# A nanobody against a Paraburkholderia helix-turn-helix protein

A methionine just past the end of a helix marks the site considered here, on a helix-turn-helix family protein from Paraburkholderia. Its flexible, nonpolar side chain borders a helical face flanked by proline-containing loops.

Target sequence, possibly one domain of the protein: MSASLKGPDPSTPLVSLRDVLAFNVRSYRVAKMLSQEQLGFAAGLDRTFVSQVERARVNVSVDNIERLAVALDVAGSDLLKVPHPE

Starting nanobody: QVQLQESGGGLVQPGGSLRLSCAASGDVSSIFAIGWYRQSPGKQRELVATILYNGLRYHVYSVKGRFTISRENAKNAWYLQMNSLKPEDTGVYYCHALLSDGSQSWGQGTQVTVSS

Predicted complex (target, then binder):
Amino acid sequence: MSASLKGPDPSTPLVSLRDVLAFNVRSYRVAKMLSQEQLGFAAGLDRTFVSQVERARVNVSVDNIERLAVALDVAGSDLLKVPHPE
Amino acid sequence: QVQLQESGGGLVQPGGSLRLSCAASGDVSSIFAIGWYRQSPGKQRELVATILYNGLRYHVYSVKGRFTISRENAKNAWYLQMNSLKPEDTGVYYCHALLSDGSQSWGQGTQVTVSS
Repeated sequence: MSASLKGPDPSTPLVSLRDVLAFNVRSYRVAKMLSQEQLGFAAGLDRTFVSQVERARVNVSVDNIERLAVALDVAGSDLLKVPHPE
Repeated sequence: QVQLQESGGGLVQPGGSLRLSCAASGDVSSIFAIGWYRQSPGKQRELVATILYNGLRYHVYSVKGRFTISRENAKNAWYLQMNSLKPEDTGVYYCHALLSDGSQSWGQGTQVTVSS
């Protein structure tokens, strides 16, 4: 299958809030079998911006976090929640 | 490769409960996410709930508060607890695995019928 549906590396250190957002956006996107392009379309964002969010390379406004959360059908707080094993 | 086997479907009355089970075998350590999908007659298969390897869960709006996806501590088994069942929940329920390399596996499905 294509690399676009690969989840993030579970061992990736999450140092900043950008890292947390990047990890969660990618995790929810692949769990829903969405490409970055499909997520971008659903959120009203271009694919390149989605890619930069998932690489923790861009400052993401609160409004854009909300757009991503709506598109992923999760709460905005879920995108900012530090993931940990259960 | 991962193989999936569902069980626990059946006939129940509205308001009743069922617990679906999904057992995985093969390369189970590569599983990134387990999901439950359902397919009603004449409709496309739709996501119901998913649980990631790290315990993060997602449930679609129509089942929030009624269905709960979970994972057994011993691993290789996942559950969908379905409470307050409605006739609209009727369909074939499929277990789905998304592997870390992006590949997917599906079970054969288990029938859930909610009817008086």

All structures and outcomes here are computational predictions, untested by experiment. Residues are numbered sequentially along each chain, without an antibody numbering scheme.

At the start, the binder's F32 in CDR1 and L52 in CDR2 cover the target helix around S27, V30 and A31. Elsewhere in CDR2, Y53 meets target P10 and F23, R57 forms a salt bridge with E86, and Y58 engages K32 and D73. In CDR3, L98 rests on target V30, while H96 and Q104 contact the methionine, M33.

## Step 1: Y53Q/L56Y

The CDR2 double mutation Y53Q/L56Y is predicted to impair binding. Beforehand, Y53 lies against target P10 and F23, and L56 only grazes N24 and Y28. The variant cannot be placed reliably, so its contacts are unknown. Losing the ring at 53 is a plausible cost, but the two mutations are not separated here. The starting design is retained.

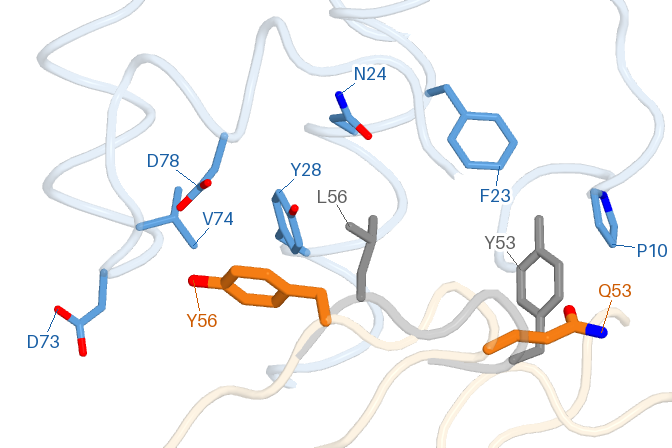
Y53Q/L56Y near target P10, F23, N24 and Y28, with old side chains in gray, new ones in orange and target residues in blue. Only one of the repeated predictions is pictured each time, with dashes for its possible hydrogen bonds; the text goes by what most predictions agree on, which may be fewer bonds.

## Step 2: G102P

G102P, in CDR3, leaves predicted binding essentially unchanged. Proline settles against target L5 and K6, which glycine scarcely reaches, but binder Q104 loses its contact with M33. The two effects may cancel, and the mutation is not kept.

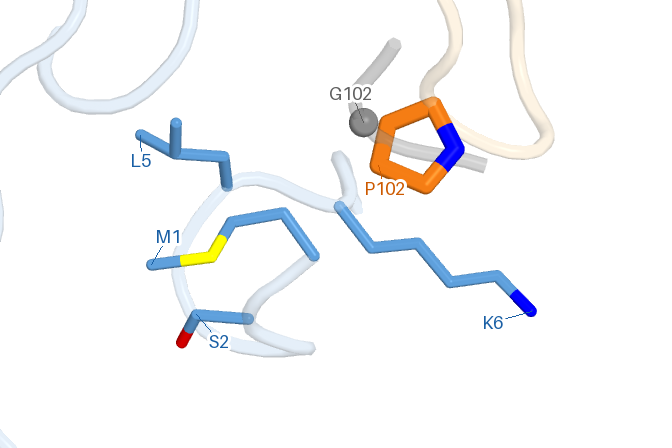
G102P beside target M1, S2, L5 and K6.

## Step 3: Y58W/S100L

Y58W/S100L brings a large predicted gain and becomes the best design so far. In CDR2, tryptophan preserves the tyrosine's packing against target K32 and D73. It gives up the hydrogen bond to K32 and bonds to both the side chain and backbone of D73.

In CDR3, serine only skims target K6 and G7, whereas leucine reaches the nonpolar ring of P10. Both mutations probably bury more surface, but neither can be credited alone.

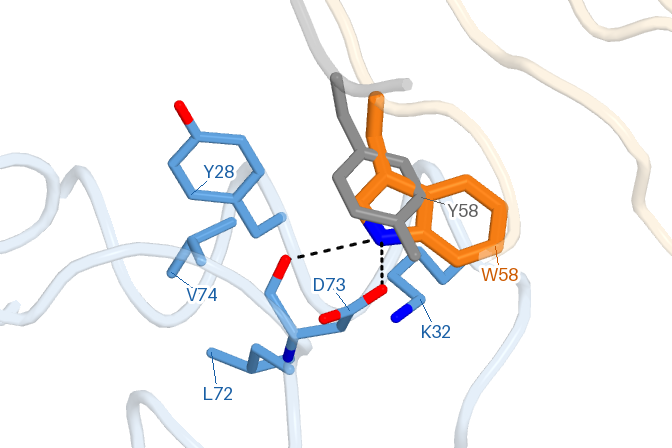
Y58W among target Y28, K32, L72, D73 and V74.

## Step 4: L52Q

L52Q ranks worse than the best design so far and is dropped. This CDR2 leucine spans S27 and A31 on the target helix, while glutamine keeps only S27. A polar amide is probably a poor partner for the methyl group of alanine.

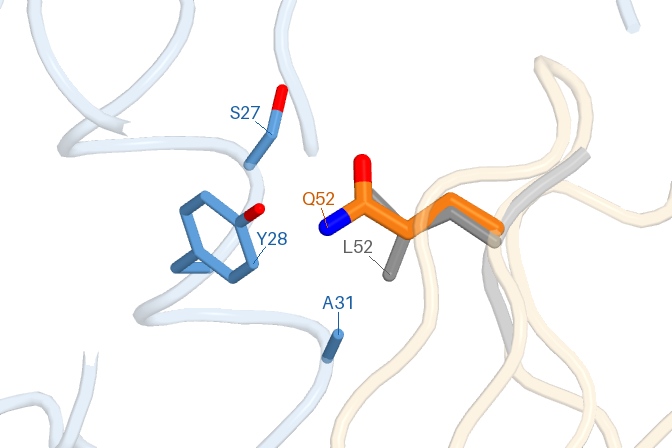
L52Q facing target S27, Y28 and A31.

## Step 5: F32M

A large predicted loss follows from F32M in CDR1. Phenylalanine bridges the target's G7 and P8 to S27 and V30 on the helix. Methionine holds the helix and adds A31, but releases the loop, and binder H96 also leaves M33.

New contacts, from binder L52 to Y28 and from the backbone of binder L100 to G7, do not compensate. The broad ring seems better suited to the space between loop and helix, and F32 stays.

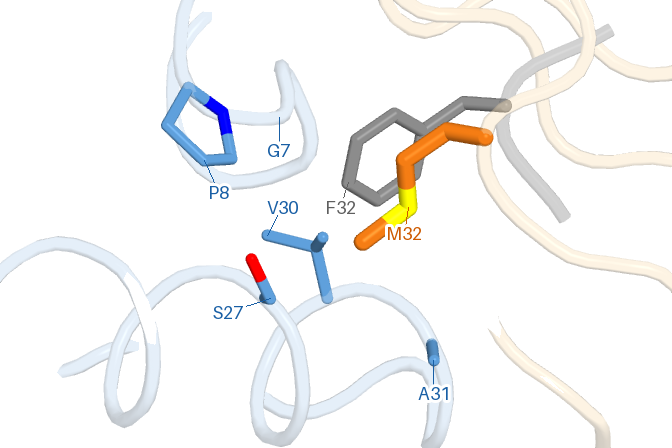
F32M with target G7, P8, S27, V30 and A31.

## Step 6: L98M/L100F

The CDR3 pair L98M/L100F is computed to be unfavorable. Methionine keeps target V30 and adds M33, and phenylalanine meets P10 as leucine does. Binder F32 gains A31, while Q104 loses M33. These exchanges do not clearly explain the result. Both leucines remain.

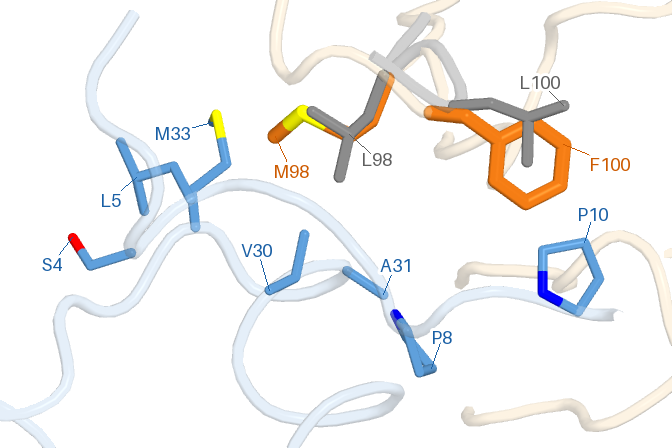
L98M/L100F near target P10, V30 and M33.

## Step 7: L98F/L100V

L98F/L100V is expected to hurt binding severely and is discarded. The leucines rest on target V30 and P10, but the variant has no dependable modelled arrangement. A rigid ring may crowd the helix, or the shorter valine may fall short of P10, or both.

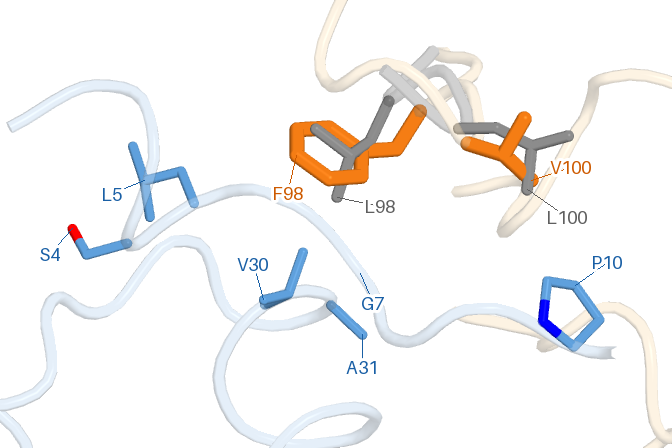
L98F/L100V near target G7, P10, V30 and A31.

## Step 8: Q104H

With Q104H in CDR3, the design ranks worse. Glutamine and histidine both lie against target M33, so the contacts offer no explanation. Glutamine is kept.

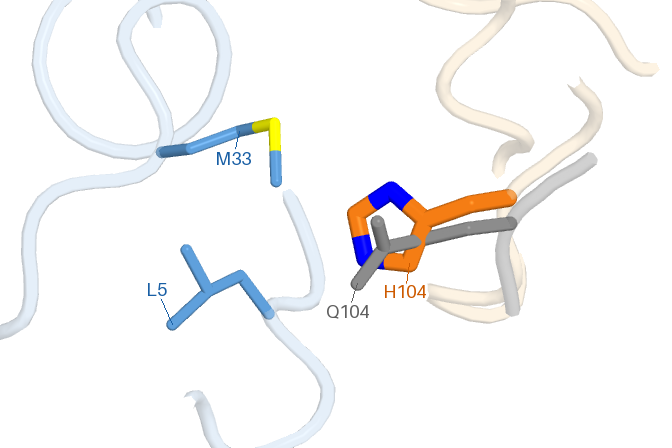
Q104H beside target L5 and M33.

## Step 9: L56Y

L56Y on its own is predicted to improve binding and is carried forward. In the best design so far, this CDR2 leucine contacts only target Y28. Tyrosine keeps that contact and extends to V74 and D78, while binder L52 also gains Y28. The longer aromatic side chain appears to cover this patch more fully.

The result suggests that Y53Q is the liability in step 1, although the two backgrounds differ.

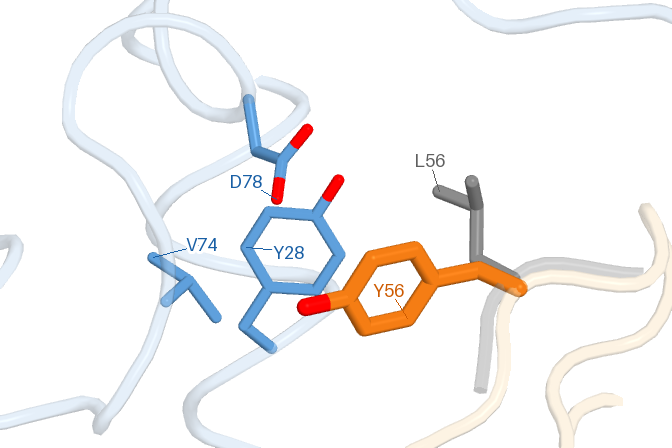
L56Y with target Y28, V74 and D78.

## Step 10: W58S

W58S gives a predicted loss. Serine touches target Y28 and hydrogen-bonds to the backbone of L72 and D73, but lacks the tryptophan's packing against K32 and D73.

Other contacts shift too: binder Y56 trades V74 for K81 and V82, T50 replaces L52 against A31, and Q104 leaves M33. Hydrogen bonds alone apparently cannot replace a large ring here, so W58 stays.

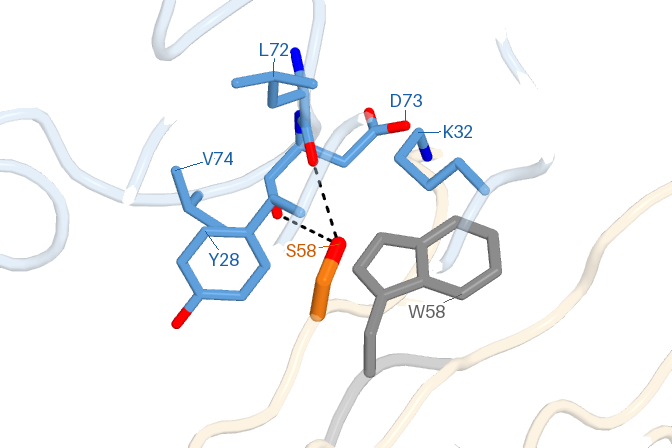
W58S among target Y28, K32, L72 and D73.

## Step 11: G102P

G102P, now made in a design carrying L56Y/Y58W/S100L, ranks far worse and is rejected. Glycine still only brushes target L5 and K6, and the proline variant yields no trustworthy placement.

Since the same mutation is neutral in step 2, its effect seems to depend on context. Perhaps a stiffer CDR3 backbone conflicts with seating the nearby L100 on target P10.

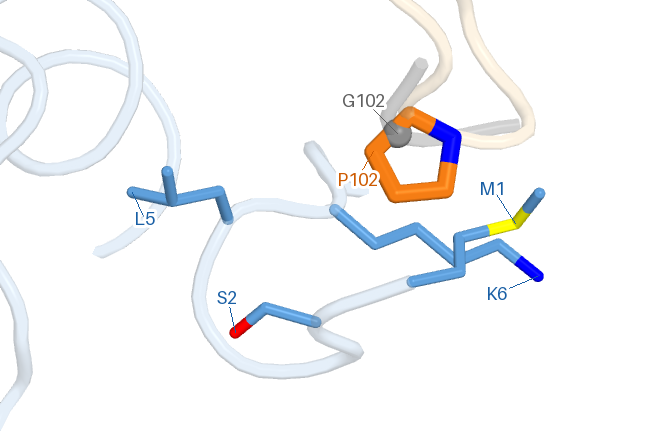
G102P next to target M1, S2, L5 and K6.

## Step 12: N54T

N54T, in CDR2, is computed to be favorable and joins the best design so far. Asparagine makes only glancing contact with target P83, H84 and E86, whereas threonine sits against H84.

Binder Y53 gains contact with P85 and a backbone-to-backbone hydrogen bond with E86, and T50 reaches A31. The compact, branched threonine may help align CDR2 with the target's C-terminal tail.

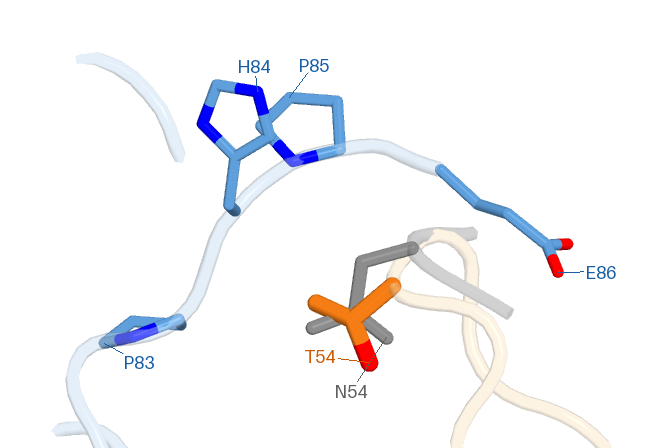
N54T alongside target P83, H84, P85 and E86.

## Step 13: T54V

T54V is expected to hurt binding. Valine replaces the threonine hydroxyl with a methyl group and moves from target H84 to F23, P83 and P85. Binder Y56 gains hydrogen bonds to N24 and the backbone of K81, but Y53 loses its backbone bond to E86, T50 loses A31 and L52 loses Y28.

Branching alone therefore seems insufficient. As polar asparagine also ranks lower, the position may need threonine's shape and hydroxyl together. T54 is retained.

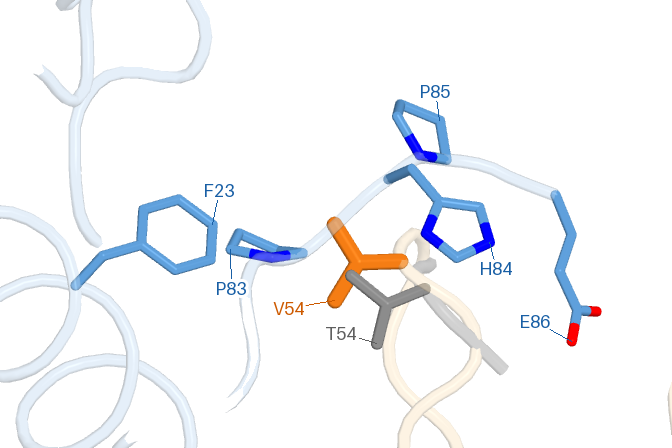
T54V with target F23, P83, H84, P85 and E86.

## Step 14: G55L

G55L is predicted to impair binding greatly and is not adopted. This CDR2 glycine hardly touches target E86, and the leucine variant cannot be positioned with confidence. The loop may require a backbone conformation that favors glycine, or may lack room for a side chain.

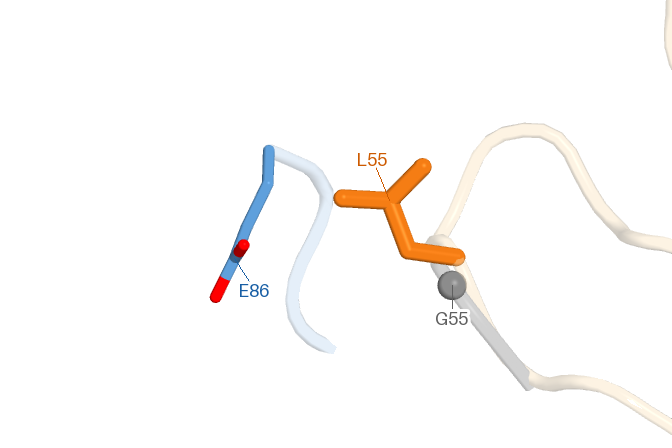
G55L near target E86.

## Step 15: F32Y

F32Y ranks worse. Phenylalanine here contacts target G7, P8, P10, S27 and V30. Tyrosine retains G7 and P10 and hydrogen-bonds to S27, but loses P8 and V30. Accommodating the hydroxyl probably shifts the ring, so that, like methionine, it covers only part of the site. F32 remains.

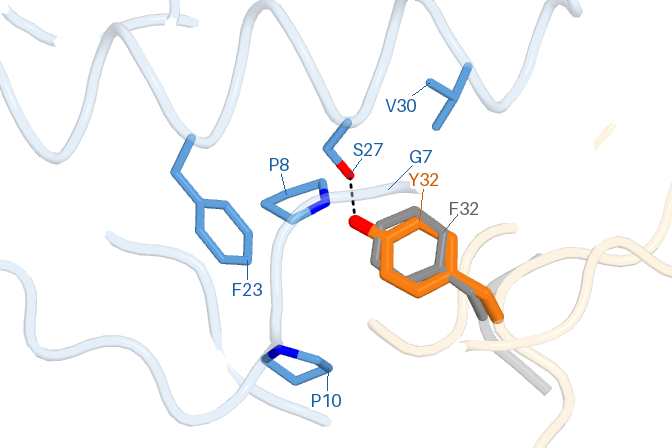
F32Y among target G7, P8, P10, S27 and V30.

## Step 16: L52I/G55T

The CDR2 pair L52I/G55T produces a large predicted loss and is set aside. Beforehand, L52 lies across target S27, Y28 and A31, and G55 just reaches E86. No reliable complex emerges for the variant. Removing the glycine could account for this, as in step 14, but isoleucine's different branching may also contribute.

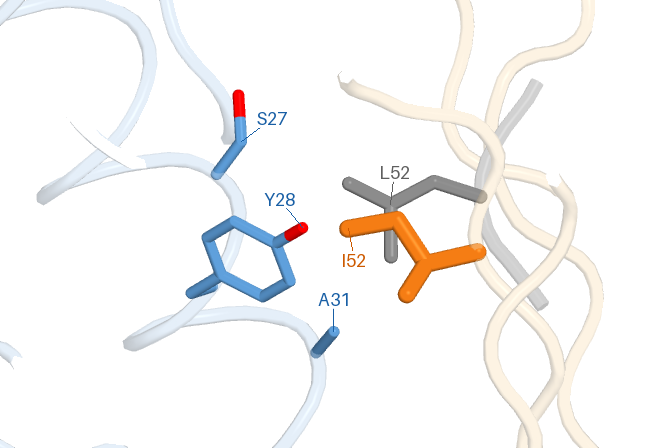
L52I facing target S27, Y28 and A31.

## The final design and what the target favors

The best design overall carries N54T/L56Y/Y58W/S100L. It ranks far better than the start, and its interface is predicted with confidence.

Final sequence: QVQLQESGGGLVQPGGSLRLSCAASGDVSSIFAIGWYRQSPGKQRELVATILYTGYRWHVYSVKGRFTISRENAKNAWYLQMNSLKPEDTGVYYCHALLLDGSQSWGQGTQVTVSS

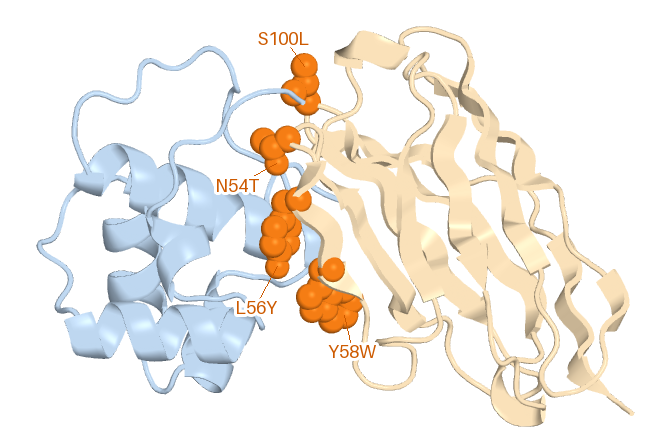
The final complex, with the target in pale blue, the binder in pale orange and the side chains of N54T/L56Y/Y58W/S100L as orange spheres.

The predictions favor nonpolar cover for the target helix and the loop beside it. Binder F32 bridges the two, L52 spans S27 to A31, and L98 and L100 meet V30 and P10. Binder H96 and Q104 contact M33, with glutamine preferred over histidine at 104.

Around this center, they favor aromatic residues in CDR2: Y53 against target P10 and P85, Y56 against Y28 and V74, and W58 against K32 and D73. The framework supports that last patch, with binder L47 on K32 and a salt bridge from K64 to D73. Threonine at 54 suits the target's tail near H84.

The predictions argue against replacing the binder's glycines at 55 and 102 in this design, putting a polar residue at 52, shrinking 58, or exchanging F32 or the pair of CDR3 leucines for the alternatives tried. They also suggest caution with new hydrogen bonds that come at the expense of established packing.